Engineer: A loop methionine stands out at this site on the target, a FeoA domain protein from Planctomycetota. The binder is an antibody Fv, numbered sequentially along each chain.

The target sequence is MSHELMPLHCLPPGHAGHVSQIMGSSDHVHRLEELGLRQGVMVEMVQSGTPCIIRLHGGKLCFRENEALSVLVTLGELV

The starting design is VH: QVQLVQSGAEVKKPGASVKVSCKAFGYTFTNGLIHWVRQAPGQGLEWVGWILIGYGETNYAQKFQGRVTMTRDTSISTAYMELSRLRSDDTAVYYCARQTGPGIYIRIWGQGTMVTVSS VL: DIQMTQSPSSVSASVGDRVTIACRASESVGTKLNWYQQRPGKAPQLLIYAASSLYSGVPSRFSGSGSGTDFTLTINSLQPEDFATYYCQQQRYTPLTFGGGTKLEIK

The predicted pose of the binder on its target:
């Protein structure tokens, strides 16, 4: 089973991944975690590019593409 | 056996550039991150940055922004770190290190490349 | 940037002793804390990841504990091969940062 590590912004629309790691300063990481982007959380790409729209538990989040660059996901594994 | 093999020692003058290579063996090179970490003689470890090999995505420590470039050539399973505008306090052993696996931690290190910057 | 403070900076001990090394982060890193051993002239080697998980092939005399800001590496019953420098490293935030190291010397 492939568990390729990829940037969130590269996840194709309609595909899902699990948050693996957020690479950023403490302020940036805290902000993303407050929005629900925590290790192990499943996210689905709704719209790539600018703006980047993802779906996770509790709704959709909208980012500029560069804001999502620090989030790394793994593909394909569901619980 | 998983292994990272780095290029040989370099001696450079201030103002020059250096490019260190890191060749990977025994695993799928495009999976995961390569970190670069340096250690000045007699001192501790300092993170320079990472490259996500399959995507070419990079992240650099702020003190190296504008002077460091991390690249890779997937056809020969090799990562590179280039540091420009060298100064004497860049003298260090430079390590590449692989992050992969379920723990998301750095576990395999290259042997190190000594870069000496002197006039 | 997250400051990682190790203590002591050096320790002198005998084979068979128990040694404890402390690491403090300037803000919480959760359990994203690793420990490395480095012998002179060699690359670091992973000992402990995720604060307390023993890396494959590392002797059970090594253990790690802590979360948040305060972490400890313990070596029970020191062996001759354990005399080296030890580093903690946080992996929650970039830049990744290391403690200043603790040199463990034979008494």
């Amino acid at each position: 089973m492939s568990h390729e590590l990829m940037p969130l912004h590269c996840l194709p629309p309609g595909h899902a991944g699990h948050v693996s790691q957020i690479m950023g300063s403490s302020d940036h990481v805290h902000r993303l975690e407050e929005l629900g982007l925590r290790q192990g959380v499943m996210v689905e790409m709704v719209q790539s590019g600018t703006p980047c729209i993802i779906r996770l538990h509790g709704g959709k989040l909208c980012f500029r593409e560069n804001e999502a660059l620090s989030v790394l996901v793994t593909l394909g594994e569901l619980v | 056996q998983v292994q990272l093999v780095q290029s040989g020692a370099e001696v450079k003058k201030p103002g020059a550039s250096v490019k260190v290579s890191c060749k990977a063996f025994g695993y799928t090179f495009t999976n995961g991150l390569i970190h670069w970490v340096r250690q000045a003689p007699g001192q501790g470890l300092e993170w320079v940055g990472w490259i996500l090999i399959g995507y070419g995505e990079t992240n650099y420590a702020q003190k190296f922004q504008g002077r460091v470039t991390m690249t890779r050539d997937t056809s020969i399973s090799t990562a590179y770190m280039e540091l420009s505008r060298l100064r004497s306090d860049d003298t260090a052993v430079y390590y590449c290190a692989r992050q992969t696996g379920p723990g998301i931690y750095i576990r395999i290190w290259g042997q190190g490349t000594m870069v000496t910057v002197s006039s | 940037d997250i400051q990682m403070t190790q203590s002591p900076s050096s320790v002198s001990a005998s084979v068979g002793d128990r040694v404890t090394i402390a690491c403090r982060a300037s803000e919480s890193v959760g359990t994203k804390l690793n420990w490395y051993q480095q012998r002179p002239g060699k690359a670091p080697q992973l000992l402990i990841y995720a604060a307390s998980s023993l890396y494959s092939g590392v002797p059970s005399r090594f253990s790690g504990s802590g979360s948040g800001t305060d972490f400890t590496l313990t070596i029970n019953s020191l062996q001759p091969e354990d005399f080296a420098t030890y580093y903690c490293q946080q992996q929650r935030y970039t830049p990744l940062t290391f403690g200043g190291g603790t040199k463990l010397e034979i008494k």

Analyst: That is target Met23, which lies against heavy Trp50 and light Thr94. All structures and outcomes here are computed, not measured. Each mutant is compared with the parent, the best design so far.

Engineer: Is heavy glutamate 57 to leucine, with light threonine 94 to tryptophan, expected to increase affinity?

Analyst: No, a large decrease is expected. In the parent, heavy Glu57 touches target Pro7 and hydrogen-bonds to target His9, while light Thr94 hydrogen-bonds to the backbone of target Gly24. The mutant cannot be placed reliably. Tryptophan may crowd the loop, but either edit could be responsible.

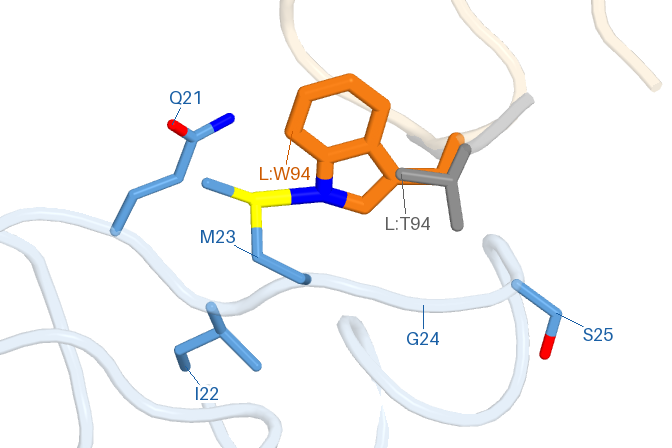
Light threonine 94 (gray) to tryptophan (orange), with target Met23, Gly24 and Ser25 (blue). The close-ups each come from a single predicted structure, whose polar contacts are dashed; the description keeps to bonds found in a majority of the models.

Engineer: How does heavy glutamate 57 to isoleucine, with light threonine 94 to leucine, compare with the parent?

Analyst: Predicted affinity matches closely, so the parent stays. Heavy Ile57 keeps target Pro7 but loses the histidine bond. Light Leu94 lies against target Met23 and Gly24, keeping the backbone pairing without threonine's additional hydrogen bond. Light Glu27 also loses its bond to target His30. These bonds seem dispensable, or nonpolar contact compensates.

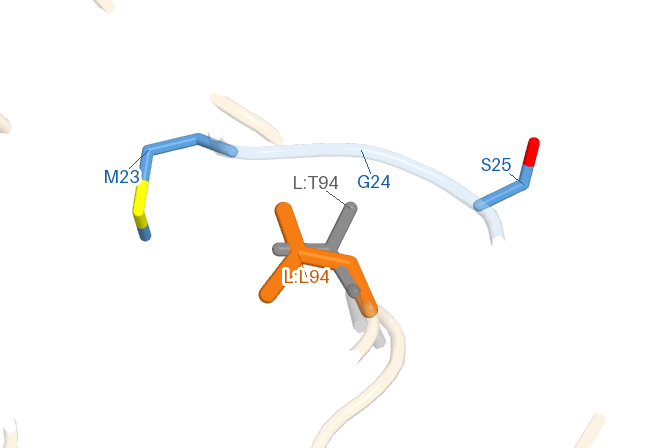
Light threonine 94 to leucine, with target Met23, Gly24 and Ser25.

Engineer: With heavy asparagine 59 to phenylalanine and light tyrosine 93 to arginine, does the binder hold on as well?

Analyst: No, it is predicted to hold far less well, and its placement is uncertain. Heavy Asn59 only grazes target Met23, whereas light Tyr93 covers target Ser25, Ser26 and Val29 and hydrogen-bonds to target His30. Losing that ring against the helix is a plausible cause, though the edits are not separated.

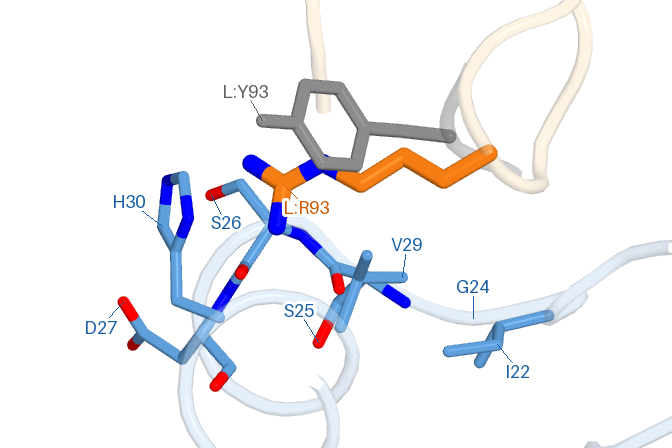
Light tyrosine 93 to arginine, laid onto the parent's pose, with target Ser26, Val29 and His30.

Engineer: Is heavy glutamate 57 to phenylalanine likely to harm binding?

Analyst: No, it is predicted to be neutral, and the parent stays. The ring gives up the bond to target His9 and rests on target Pro7, Cys10 and Leu69, apparently an even trade of polar for nonpolar contact.

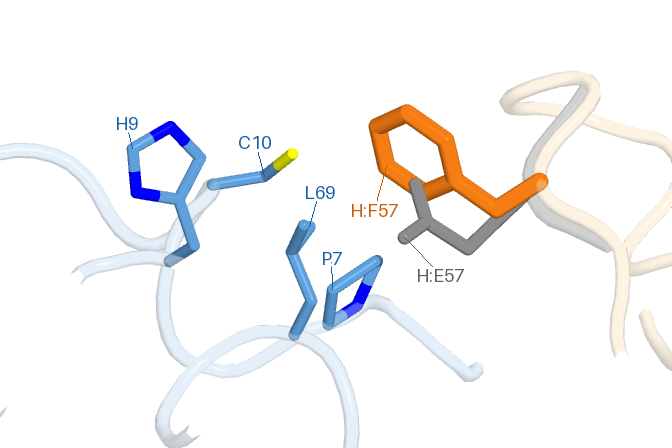
Heavy glutamate 57 to phenylalanine, with target Pro7, His9, Cys10 and Leu69.

Engineer: Should light glutamate 27 to tyrosine, with light arginine 92 to asparagine, raise affinity?

Analyst: No, a large drop is expected. In the parent, light Glu27 hydrogen-bonds to target Ser26 and His30, and light Arg92 forms a salt bridge with target Glu33. Both charges facing this helix disappear, but without a dependable structure neither edit can be singled out.

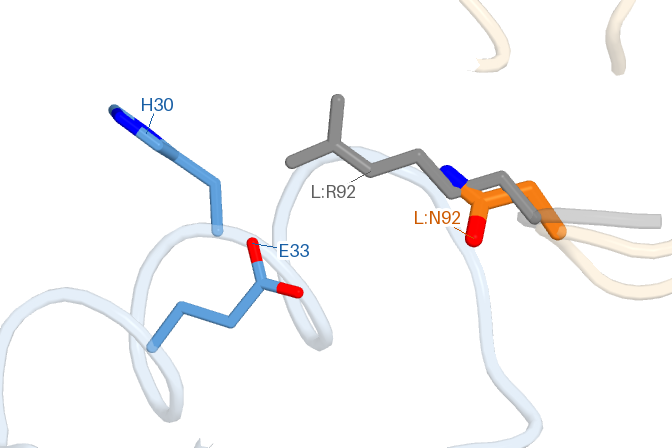
Light arginine 92 to asparagine, with target His30 and Glu33.

Engineer: Where does heavy tyrosine 55 to leucine, with heavy glutamine 99 to serine, stand against the parent?

Analyst: It falls short in predicted affinity. Heavy Leu55 still covers target Met6, Pro7 and Cys10 but loses tyrosine's packing and hydrogen bond with target Glu4. Heavy Ser99 seems too short for glutamine's bond to target Gln21. Elsewhere, light Glu27 releases target His30, and new contacts from heavy Ile104 to target Leu5 and from light Arg92's backbone to target Gln21 apparently cannot compensate.

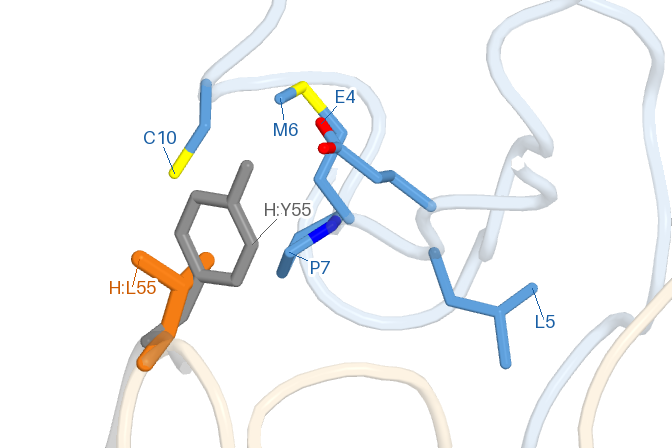
Heavy tyrosine 55 to leucine, with target Glu4, Met6, Pro7 and Cys10.

Engineer: Does the binder hold as well with heavy asparagine 31 to serine and heavy proline 102 to lysine?

Analyst: Yes, and better, by prediction, so this becomes the parent. Heavy Ser31 drops a glancing contact with target Glu4, and heavy Lys102 brushes target His3 where proline makes no lasting contact. Such marginal contacts do not explain the gain.

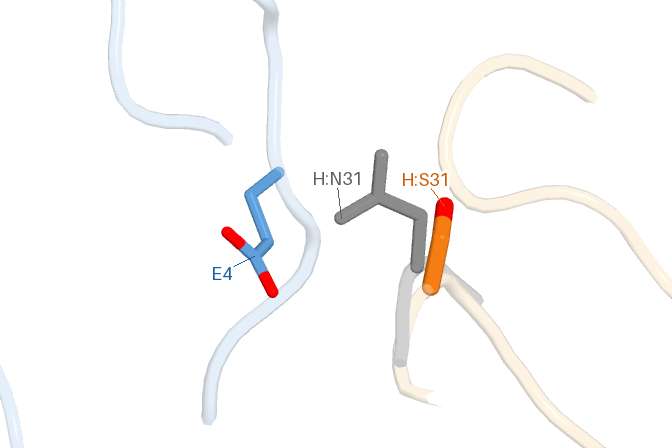
Heavy asparagine 31 to serine, with target Glu4.

Engineer: Is heavy isoleucine 53 to proline likely to be harmful?

Analyst: No, it is predicted to help, and it carries forward. Neither residue settles against the target, and neighboring heavy Leu52 loses contact with target Leu5. Proline restricts the backbone and may steady the second heavy-chain binding loop, but that is an inference.

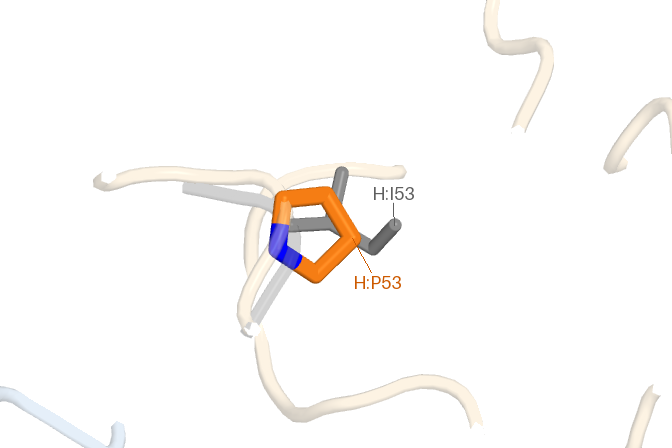
Heavy isoleucine 53 to proline, with no target residue close enough to draw.

Engineer: Is heavy glutamate 57 to aspartate, with light threonine 94 to leucine, expected to increase affinity?

Analyst: No, a decrease is expected. Heavy Asp57 keeps target Pro7 and His9, while light Leu94 again loses threonine's extra bond to target Gly24. That leucine is tolerated alongside heavy Ile57, so the shorter, charged aspartate or the combination may be the trouble, although the parent also differs.

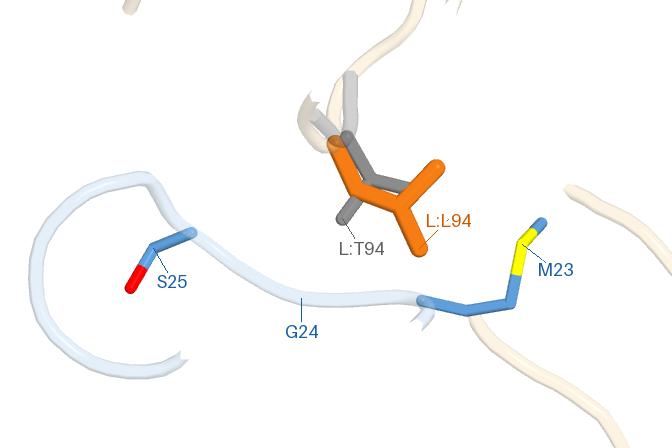
Light threonine 94 to leucine, with target Met23, Gly24 and Ser25.

Engineer: How does heavy tryptophan 50 to valine, with heavy arginine 107 to aspartate, compare?

Analyst: It outperforms the parent in predicted affinity and replaces it. Heavy Val50 still touches target Met23, and heavy position 107 makes no lasting contact with either charge. Heavy Leu33, Leu52 and Glu57 gain packing against target Leu72, Leu69 and His9, respectively. The smaller valine may let the surfaces settle closer, but the charge reversal could also contribute.

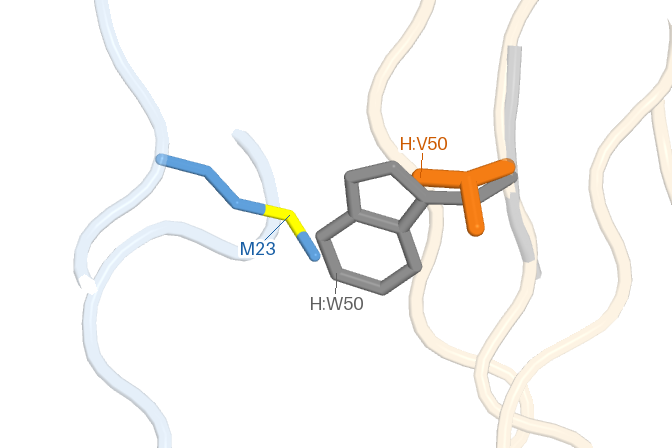
Heavy tryptophan 50 to valine, with target Met23.

Engineer: With heavy glycine 32 to serine and heavy tyrosine 105 to glycine, does it still hold on?

Analyst: Yes, just as well by prediction, and the parent stays. Heavy Ser32 gains only a faint touch on target Leu5, and heavy position 105 has no stable contact before or after, which fits an unchanged result.

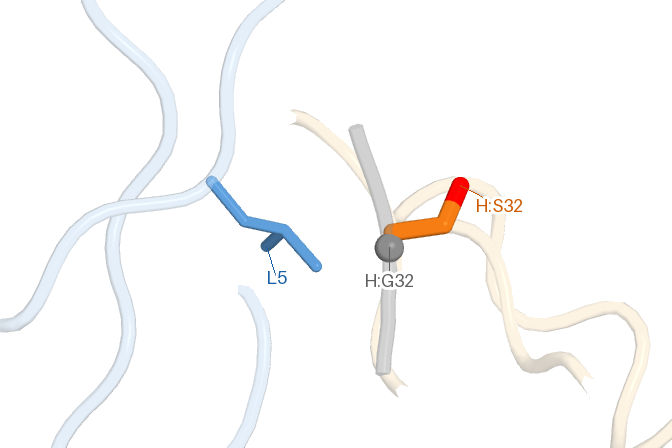
Heavy glycine 32 to serine, with target Leu5.

Engineer: Is heavy tyrosine 55 to lysine, with light glutamate 27 to arginine, likely to hurt?

Analyst: Yes, the predicted harm is large. Heavy Lys55 keeps target Cys10 but loses target Met6 and Pro7, while light Arg27 retains the bond to target Ser26. Heavy Leu52 leaves target Met6 and Leu69, and heavy Thr58 loses its backbone bond to that leucine, though heavy Ser31 gains one to target Leu5. Lysine probably suits this nonpolar patch poorly, but the light-chain charge reversal may share the blame.

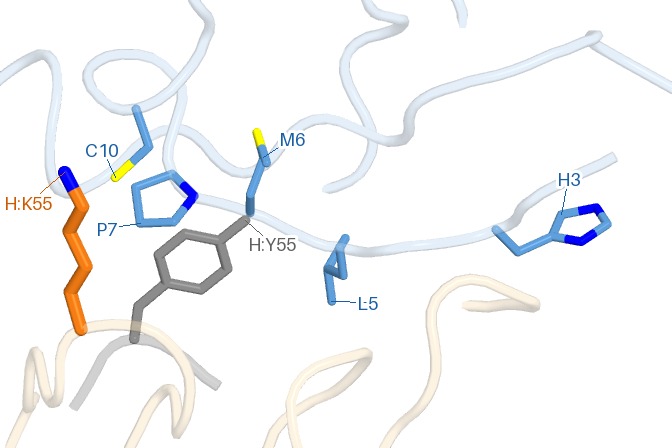
Heavy tyrosine 55 to lysine, with target Met6, Pro7 and Cys10.

Engineer: Should heavy threonine 58 to serine increase affinity?

Analyst: No change is expected, so threonine stays. Both residues bond backbone to backbone with target Leu69, which presumably has no need of threonine's methyl group.

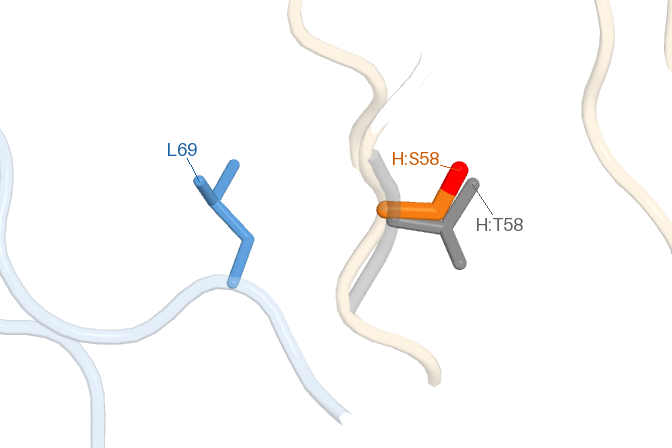
Heavy threonine 58 to serine, with target Leu69.

Engineer: How does light arginine 92 to leucine compare with the parent?

Analyst: Predicted affinity matches closely, and arginine stays. The salt bridge to target Glu33 disappears, leucine just grazes target Ile22, and light Tyr93 gains contact with target Ser25. The bridge looks dispensable, which hints that the earlier paired drop comes from light Tyr27 or from asparagine specifically.

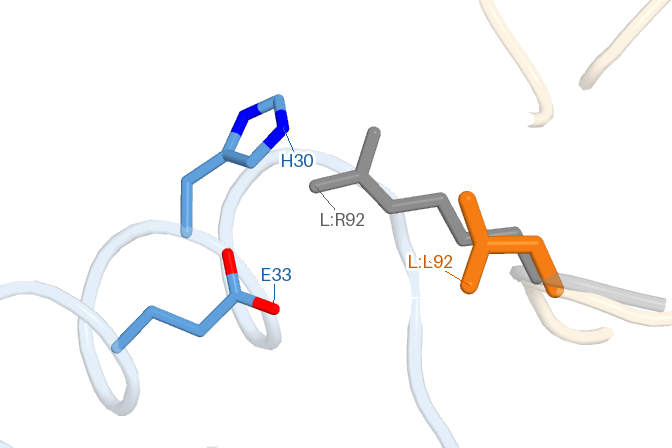
Light arginine 92 to leucine, with target His30 and Glu33.

Engineer: Does the binder hold as well with heavy glycine 54 to threonine?

Analyst: Yes, just as well in the prediction, and the parent stays. Neither residue makes lasting target contact, and the loop seems to have room for the side chain.

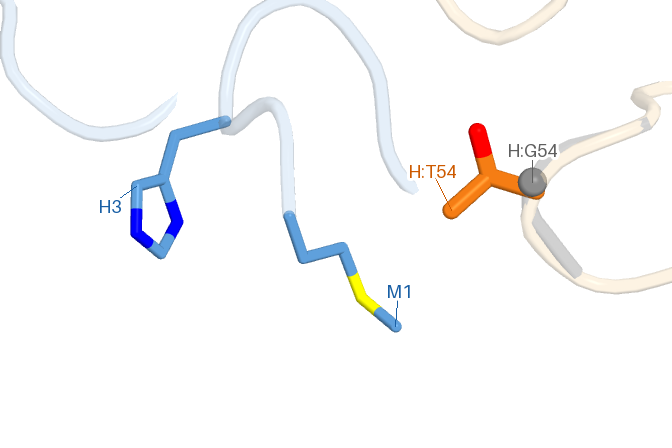
Heavy glycine 54 to threonine, with target Met1 and His3.

Engineer: Which design is best overall?

Analyst: The one carrying heavy asparagine 31 to serine, tryptophan 50 to valine, isoleucine 53 to proline, proline 102 to lysine and arginine 107 to aspartate, with the light chain unchanged. It is predicted to bind far better than the start, with a confidently modelled interface.

Its sequence is VH: QVQLVQSGAEVKKPGASVKVSCKAFGYTFTSGLIHWVRQAPGQGLEWVGVILPGYGETNYAQKFQGRVTMTRDTSISTAYMELSRLRSDDTAVYYCARQTGKGIYIDIWGQGTMVTVSS VL: DIQMTQSPSSVSASVGDRVTIACRASESVGTKLNWYQQRPGKAPQLLIYAASSLYSGVPSRFSGSGSGTDFTLTINSLQPEDFATYYCQQQRYTPLTFGGGTKLEIK

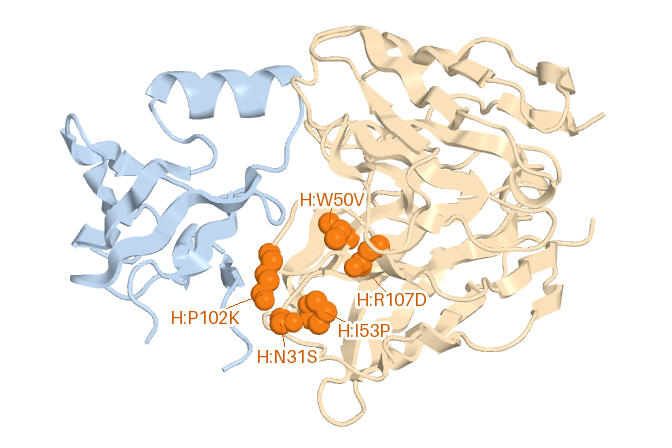
The final complex, with the target pale blue, the binder pale orange and side chains that differ from the start as orange spheres.

Engineer: What does this target want from a binder?

Analyst: The predictions favor nonpolar cover from the heavy chain. Heavy Leu33 and Val50 meet target Met23, heavy Leu52 spans target Leu5 to Pro7 and Leu69, and heavy Tyr55 covers target Met6, Pro7 and Cys10. Proline is favored at heavy 53 despite making no steady contact. Heavy 57 accepts glutamate or phenylalanine, and heavy 58, which bonds through its backbone, accepts threonine or serine.

They also favor keeping light Tyr93 against the target helix, the small, polar light Thr94 at target Gly24, and hydrogen-bonding partners at light 27 and heavy 99 for target Ser26 and Gln21. The salt bridge from light 92 appears optional.

The edits to avoid, all judged only in pairs, include lysine at heavy 55, arginine at light 93, tryptophan at light 94, and tyrosine or arginine at light 27.